Target, a MafI family immunity protein from Mucilaginibacter (possibly one domain of it): MVFGYRKLNRALKELISKAKETALPQKDITSAEEFVEYGEPLLALEQLVEQLFEFSIPISAELYDAVEQCGILMDMPADKYFYLKELIK
Starting binder, a nanobody of 121 residues: EVQLVESGGGTVQPGGSLRLSCEVSGTISRKMLLGWDRQAPGKQRELVATITYRGLTFYADSVKGRFAISRDKDKNTVYLEMNNLKPEDTAVYYCDVNKFFLLSGTGNESWGQGTQVTVSS

This is the structural model for those sequences.
């Protein structure tokens, strides 16, 4: 979505910033950053959400809110990320 | 590998209720979402309800407040309580197991054979 790229990139960078505060390995952070840089916002979000849940990494409610914001900006139905709520401490 | 066996479908009048059951055989991991989809004739398959390993639920807007998904971990069974049924709920209902991934959550879905629900006046 052309109109959404600037706003979406900001939201993804905010999410990545919060993800750096979790136990998520640096390689997953670096991968997400590269996806944002190369214009692959979906792959960036997918990488972060998938790795957080796969390895049961605890997250803050604020991180979940950042995921939700990215999902809303991508017109993504909530069933694709709602389960991340199980990781909120 | 999981196998799914659905039951509980039937024909009811508008406003009626049905309870669908799905026996799940095999190992269910924390990464699996259990749920129900439905497909009416000539329509695309659509999500009805999903439940996580720990019991968090999600519902399509069209069924929210009328349907309730639950699971019994001891029996490895997923249920869909359907209340206040409407003609537009007429469809084949499928129990499914999906790996949870965002947009690549298109890992092979496992489906049961489906069970027909018909709501007619």
């Amino acid at each position: 979505m052309v109109f959404g790229y600037r706003k979406l990139n900001r939201a993804l960078k905010e999410l990545i910033s919060k993800a750096k505060e979790t136990a998520l390995p640096q390689k997953d952070i670096t991968s997400a950053e590269e996806f944002v840089e190369y214009g692959e916002p979906l792959l960036a979000l997918e990488q972060l959400v998938e790795q957080l849940f796969e390895f049961s990494i605890p997250i803050s409610a604020e991180l979940y809110d950042a995921v939700e914001q990215c999902g809303i900006l991508m017109d993504m139905p909530a069933d694709k990320y709602f389960y991340l709520k199980e990781l909120i401490k | 590998e999981v196998q799914l066996v659905e039951s509980g479908g039937g024909t009811v009048q508008p406003g009626g209720s049905l309870r669908l059951s799905c026996e799940v055989s095999g190992t269910i991991s924390r990464k699996m979402l259990l749920g129900w989809d439905r497909q009416a004739p000539g329509k695309q398959r659509e999500l009805v309800a999903t439940i996580t390993y720990r019991g968090l639920t999600f519902y399509a807007d069209s069924v929210k407040g009328r349907f309730a998904i639950s699971r019994d971990k001891d029996k490895n069974t997923v249920y869909l309580e359907m209340n206040n049924l409407k003609p537009e709920d007429t469809a084949v209902y499928y129990c499914d197991v999906n790996k949870f991934f965002l947009l690549s959550g298109t890992g092979n879905e496992s489906w049961g054979q489906g069970t027909q629900v018909t709501v007619s006046s």

Proteins of this kind typically protect a cell from a partner toxin. The nanobody sits on a mostly helical face of the target, with Phe53, Phe82 and Tyr83 as aromatic ground, and Leu42, Leu43, Leu45 and Val49 as greasy ground further along. Around them lies a good deal of charge: Glu46, Glu54, Asp79 and Glu86 are acidic, Lys80 and Lys85 basic. Residues are numbered sequentially along each chain, not by an antibody scheme.

In the starting pose, the binder's CDR1 places Lys31 in a salt bridge with the target's Glu54 and Leu33 against Tyr83. In CDR2, Thr50, Thr52 and Phe58 cover Phe82, while Arg54 hydrogen-bonds with Glu86. In CDR3, Phe100 lies on Phe53 and Tyr83, Leu103 meets Leu42, and Ser104 hydrogen-bonds to Glu46. Every structure and every binding outcome here comes from computation; nothing was measured at the bench.

Each mutant is built on the baseline, meaning the best design so far, and compared with it.

The first mutant combines L33E in CDR1 with F100E in CDR3. Computed binding goes down, and the baseline stays. Leu33 rests on the target's Tyr83, and Phe100 on Phe53 and Tyr83. With both changed to glutamate, the model no longer settles on a trusted pose, so there are no new contacts to read. A likely reason is that two negative charges are a poor trade for greasy side chains on aromatic ground.

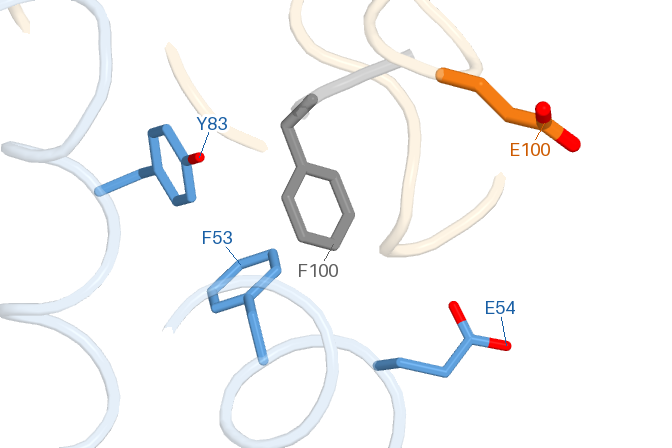
Close-up of F100E laid onto the earlier design's pose, with the old side chain in gray, the new one in orange and the target's Phe53, Glu54 and Tyr83 in blue. The close-ups each come from a single predicted structure, whose polar contacts are dashed; a bond that most other predictions lack is treated as absent in the text.

Next come L56V in CDR2 and F100P in CDR3. Computed binding goes up, and this pair becomes the baseline. Val56 keeps Leu56's contacts with the target's Lys85 and Glu86 and adds Phe82; Pro100 still meets Phe53 and Tyr83. Elsewhere, Lys31 gives up its salt bridge with Glu54, and Leu103 its contact with Leu42. The smaller side chains evidently suffice at both places, but the contacts don't show which mutation matters more.

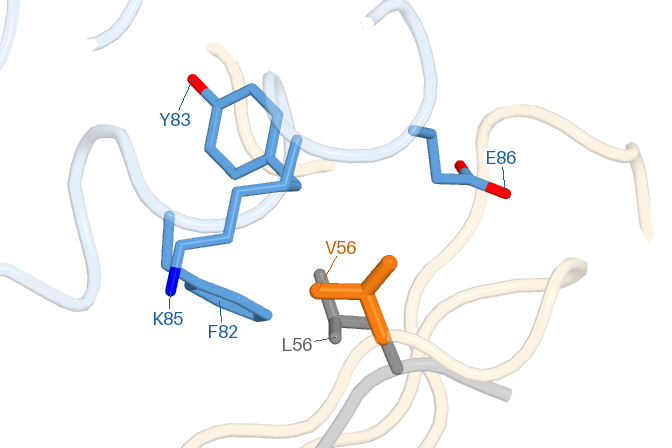
Close-up of L56V, with the target's Phe82, Tyr83, Lys85 and Glu86.

K31L + T50S + T52S changes one residue in CDR1 and two in CDR2. Computed binding rises again, and the baseline moves to this mutant. Lys31 was touching the target's Phe53 and hydrogen-bonding to the backbone of Glu54; Leu31 lies against both residues instead. Ser50 stays on Phe82. Ser52 keeps its hydrogen bond to Glu86 but lets go of Phe82 and Tyr83. Nearby, the side chain of the binder's Arg30 now hydrogen-bonds to the backbone of Phe53 and Glu54. Leucine probably suits the aromatic Phe53 better than a charged lysine does, though the three mutations can't be separated.

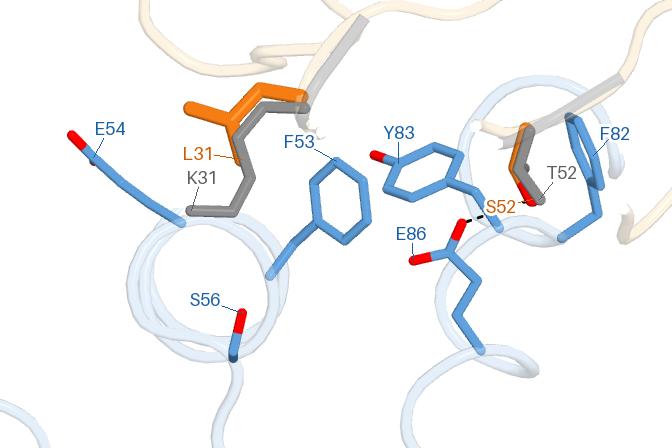
Close-up of K31L and T52S, with the target's Phe53, Glu54, Ser56, Phe82, Tyr83 and Glu86.

The following mutant, L31P + S50M, returns to two of those positions. Computed binding drops, so the baseline is unchanged. Pro31 has only a marginal hold on the target's Phe53 and Glu54, where Leu31 had a firm one. Met50 keeps Phe82 and reaches Asp79 as well, while Ser52 loses its packing against Glu86. The likeliest cost is at position 31, where proline offers less greasy surface than leucine.

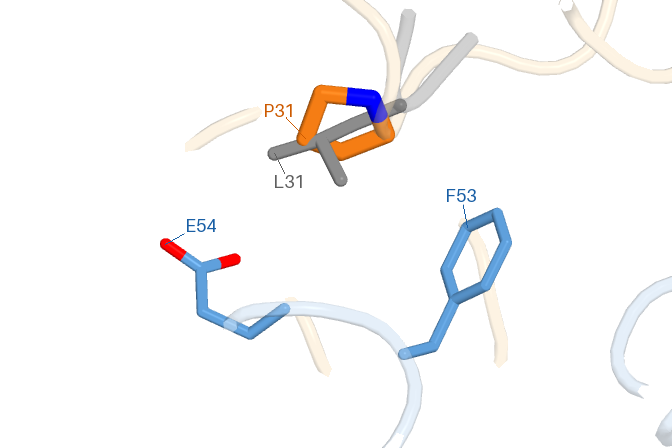
Close-up of L31P, with the target's Phe53 and Glu54.

S52Q + Y53I alters two neighbors in CDR2. Computed binding falls a long way, and the baseline holds. In the baseline, Ser52 makes a hydrogen bond to the target's Glu86 through its side chain, and Tyr53 makes one through its backbone. The mutant has no pose the model trusts, so neither contact can be followed. Glutamine is much bulkier than serine, which may be trouble in a spot this close to the target, but the change at Tyr53 could share the blame.

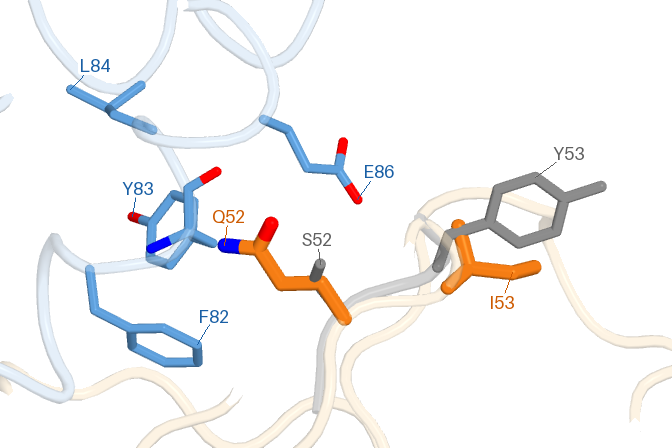
Close-up of S52Q and Y53I laid onto the earlier design's pose, with the target's Phe82, Tyr83, Leu84 and Glu86.

Then F58W in CDR2 is paired with N98R in CDR3. Computed binding goes up, and the pair is carried forward. Trp58 covers the same target residues as Phe58 did: Ala78, Asp79 and Phe82. Arg98, like Asn98, has no steady contact with the target, and Val56 loses its touch on Glu86. Tryptophan's larger aromatic surface may well help on Phe82, yet a list of contacts that hardly changes can't prove it.

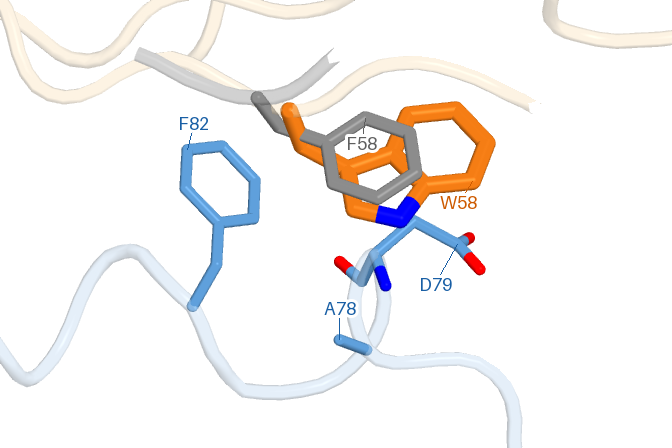
Close-up of F58W, with the target's Ala78, Asp79 and Phe82.

T57I + P100E + F101Y touches CDR2 once and CDR3 twice. Computed binding goes down, leaving the baseline in place. Ile57 grazes the target's Phe82 just as Thr57 did. Glu100 stays on Phe53 and Tyr83 and even gains a backbone hydrogen bond to Tyr83. Tyr101 keeps Glu50 but loses Glu46 and Lys80. Since position 100 loses no contacts, the likelier objection there is a negative charge set on aromatic ground.

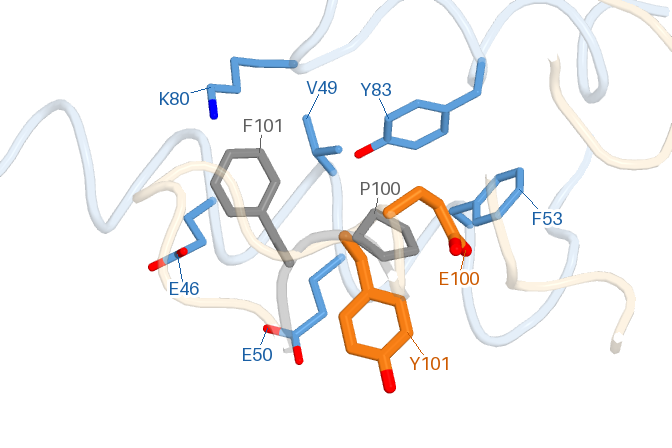
Close-up of P100E and F101Y, with the target's Glu46, Val49, Glu50, Phe53, Lys80 and Tyr83.

In S50M + V56H + L102N, two CDR2 residues and one in CDR3 change. Computed binding falls sharply, and the baseline survives. Met50 again spans the target's Phe82 and Asp79, and His56 adds Glu86 to Phe82 and Lys85. Asn102, though, has no steady contact, whereas Leu102 leaned on Glu50. Arg30 also loses its hydrogen bond to the backbone of Glu54. The loss of leucine's greasy bulk at 102 is a plausible culprit, because the other two sites gain contacts.

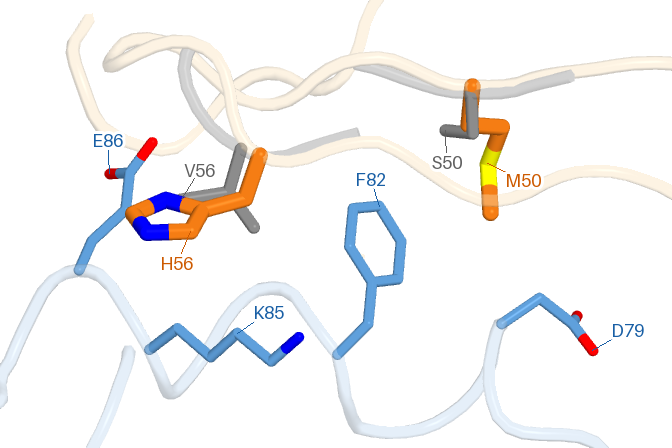
Close-up of S50M and V56H, with the target's Asp79, Phe82, Lys85 and Glu86.

The pair L31E + W58N puts an acid in CDR1 and a small polar residue in CDR2. Computed binding is far lower, and the baseline remains. Glu31 only brushes the target's Phe53 and no longer meets Glu54; Asn58 keeps Ala78 and Phe82 but drops Asp79. There are gains, too: Ser50 hydrogen-bonds to Asp79, and Arg98 forms a salt bridge with it. They don't make up the difference in the prediction, perhaps because Glu31 brings a negative charge toward Glu54.

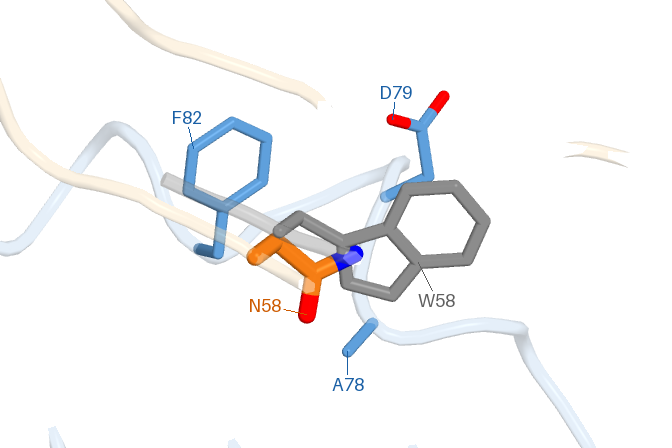
Close-up of W58N, with the target's Ala78, Asp79 and Phe82.

S50D + S52T + Y53F stays entirely within CDR2. Computed binding declines, and the baseline is kept. On contacts alone this is hard to foresee. Asp50 remains on the target's Phe82, Thr52 keeps its hydrogen bond to Glu86 and regains Phe82 and Tyr83, and Phe53 of the binder keeps the backbone hydrogen bond to Glu86. One possible cause is the new negative charge at position 50, on a face that already holds Asp79 and Glu86.

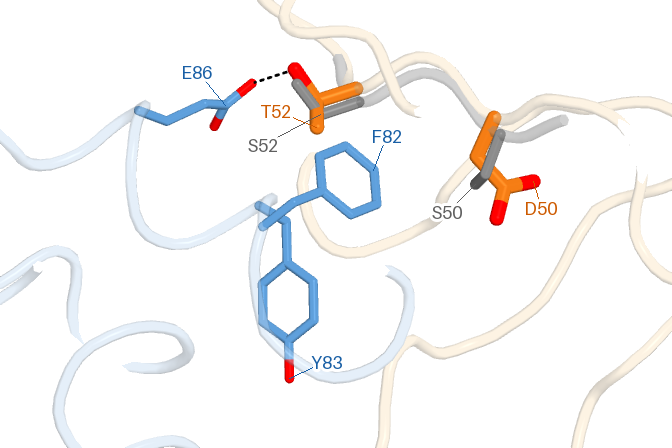
Close-up of S50D and S52T, with the target's Phe82, Tyr83 and Glu86.

With R30K + V56R + L103F, each of the three CDRs changes once. Computed binding drops steeply, so the baseline stays put. Arg30 had side-chain hydrogen bonds to the backbone of the target's Phe53 and Glu54 and another to Ser56; Lys30 has none of them and merely grazes Phe53. Arg56 gains a hydrogen bond to the backbone of Lys85, and Phe103 sits more firmly on Glu46 than Leu103 did. The lost hydrogen bonds at position 30 are the clearest damage, although Arg56 also puts a positive charge beside Lys85.

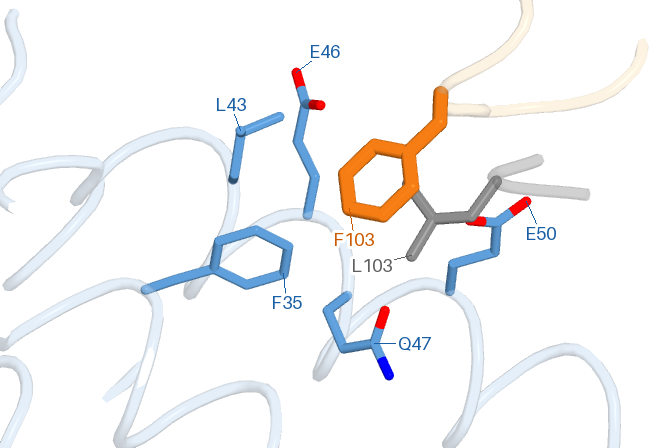
Close-up of L103F, with the target's Phe35, Leu43, Glu46, Gln47 and Glu50.

L31D + W58Y revisits positions 31 and 58. Computed binding goes down by a large margin, and the baseline is untouched. Asp31 still meets the target's Phe53 but not Glu54, and Arg30 loses its hydrogen bond to the backbone of Glu54. Tyr58 covers Ala78, Asp79 and Phe82 exactly as Trp58 does. That points toward position 31, where an acid again faces an acid.

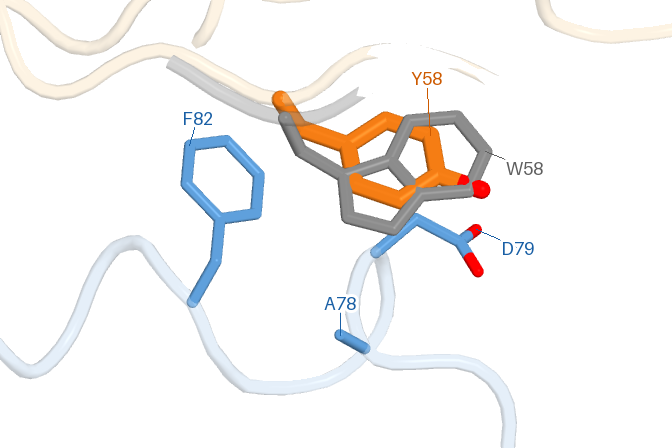
Close-up of W58Y in the mutant that also carries L31D, with the target's Ala78, Asp79 and Phe82.

W58Y appears again, this time with P100I in CDR3. Computed binding is lower, and the baseline doesn't move. Tyr58 keeps all three of its target contacts, Ile100 stays on Phe53 and Tyr83, Val56 picks up Glu86, and Arg98 forms a salt bridge with Asp79. Nothing in these contacts accounts for the result. Tyrosine's smaller aromatic surface may cost something, but Ile100 could equally be responsible.

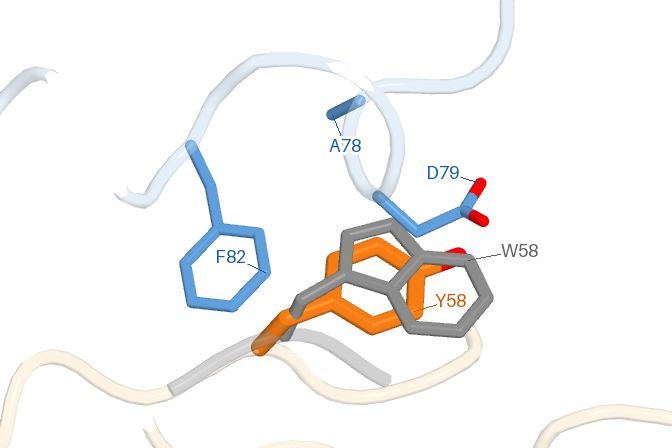
Close-up of W58Y in the mutant that also carries P100I, with the target's Ala78, Asp79 and Phe82.

F101T + T106S makes two changes in CDR3. Computed binding goes up, and this mutant becomes the baseline. Phe101 lay across the target's Glu46, Glu50 and Lys80; Thr101 gives up that packing for a hydrogen bond to Glu46. Its neighbor Leu102 gains contact with Leu45 and a backbone hydrogen bond to Glu46. Ser106, like Thr106, has no steady contact. A small polar residue plausibly fits this charged patch better than a large aromatic one.

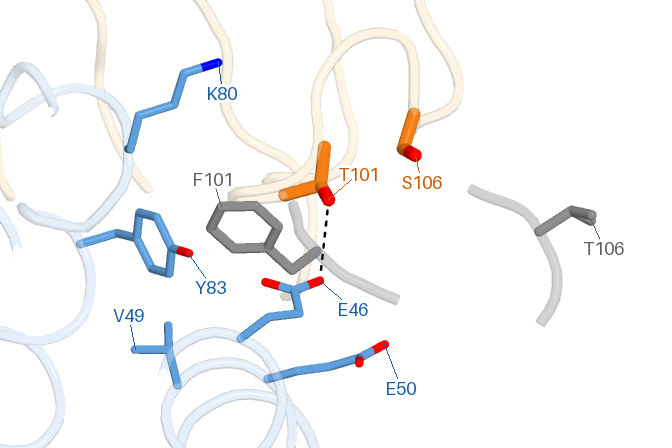
Close-up of F101T and T106S, with the target's Glu46, Val49, Glu50, Lys80 and Tyr83.

L33P + T57W changes CDR1 and CDR2. Computed binding plunges, and the baseline stands. Leu33 rests on the target's Phe82 and Tyr83, while Thr57 only skims Phe82. The mutant yields no pose the model trusts, so the contacts can't say which change is at fault. Proline's smaller greasy surface at 33 is one candidate, and tryptophan's bulk at 57 is another.

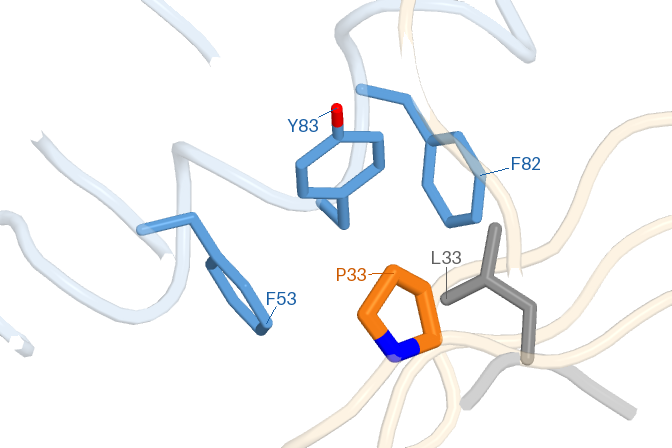
Close-up of L33P, with the target's Phe53, Phe82 and Tyr83.

L33F + S50N tries another side chain at each of two positions seen before. Computed binding again goes far down, and the baseline is retained. Phe33 still meets the target's Phe82 and Tyr83, and Asn50 still meets Phe82. The losses are at a distance: the framework's Leu47 comes off Asp79, and Leu102 loses its backbone hydrogen bond to Glu46. Both new side chains are larger than the old ones, so crowding may be shifting the binder, though that is only a guess.

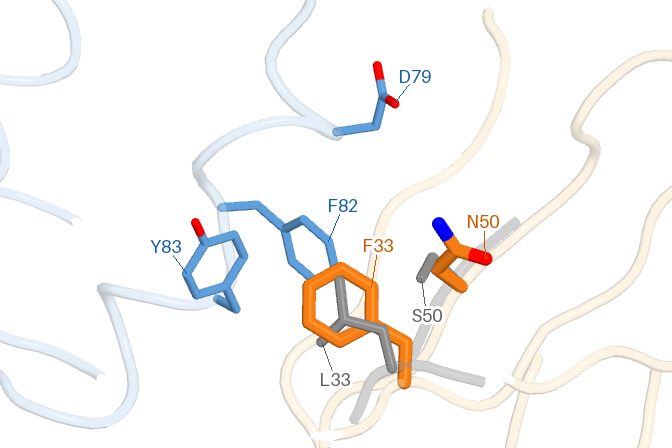
Close-up of L33F and S50N, with the target's Asp79, Phe82 and Tyr83.

The best design overall is therefore the F101T + T106S mutant, which also carries K31L, T50S, T52S, L56V, F58W, N98R and F100P. Its computed binding is far above that of the starting nanobody, and its predicted interface is a confident one.

Final binder: EVQLVESGGGTVQPGGSLRLSCEVSGTISRLMLLGWDRQAPGKQRELVASISYRGVTWYADSVKGRFAISRDKDKNTVYLEMNNLKPEDTAVYYCDVRKPTLLSGSGNESWGQGTQVTVSS

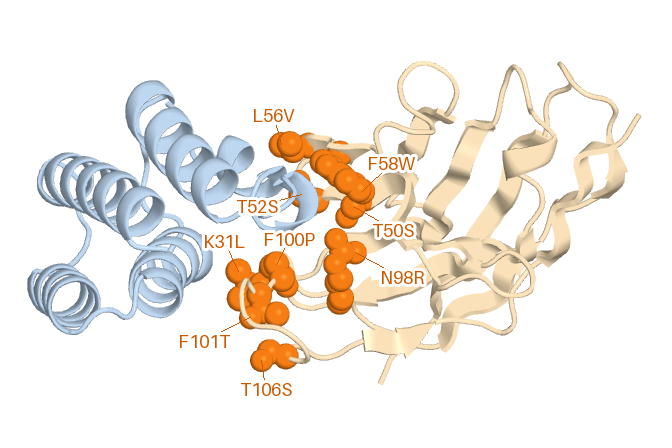
The whole final complex, with the target in pale blue, the binder in pale orange, and the side chains that differ from the start as orange spheres.

What does this target want from a binder? The predictions favor greasy side chains over its aromatic ground. Leucine at binder position 31 serves Phe53 and Glu54, and proline, glutamate and aspartate there all come with lower computed binding. Leucine at 33 serves Phe82 and Tyr83; glutamate, proline and phenylalanine all fare worse in company with other changes. Position 58 appears to want a broad aromatic, with tryptophan the current choice over Ala78, Asp79 and Phe82. Position 100 does best so far with proline against Phe53 and Tyr83, while glutamate sits in two losing mutants and isoleucine in one.

Near the acidic residues, small and polar is the safer choice. Serine at 52 hydrogen-bonds to Glu86, and threonine at 101 to Glu46. Serine at 50 fits against Phe82, where methionine, aspartate and asparagine all appear in weaker mutants. Arginine at 30 earns its place through hydrogen bonds around Glu54 and Ser56, which lysine doesn't reproduce. Leucine at 102 looks valuable for reaching Leu45, Val49 and Met76, and valine at 56 is favored over histidine or arginine.

The main thing to avoid is added negative charge at positions 31, 33, 50 and 100: every mutant that tries it is predicted to bind less well. Extra contacts are no guarantee either, since several mutants gain some and still lose computed binding. Because the mutations always came in groups, most of these preferences are strong hints, not isolated effects.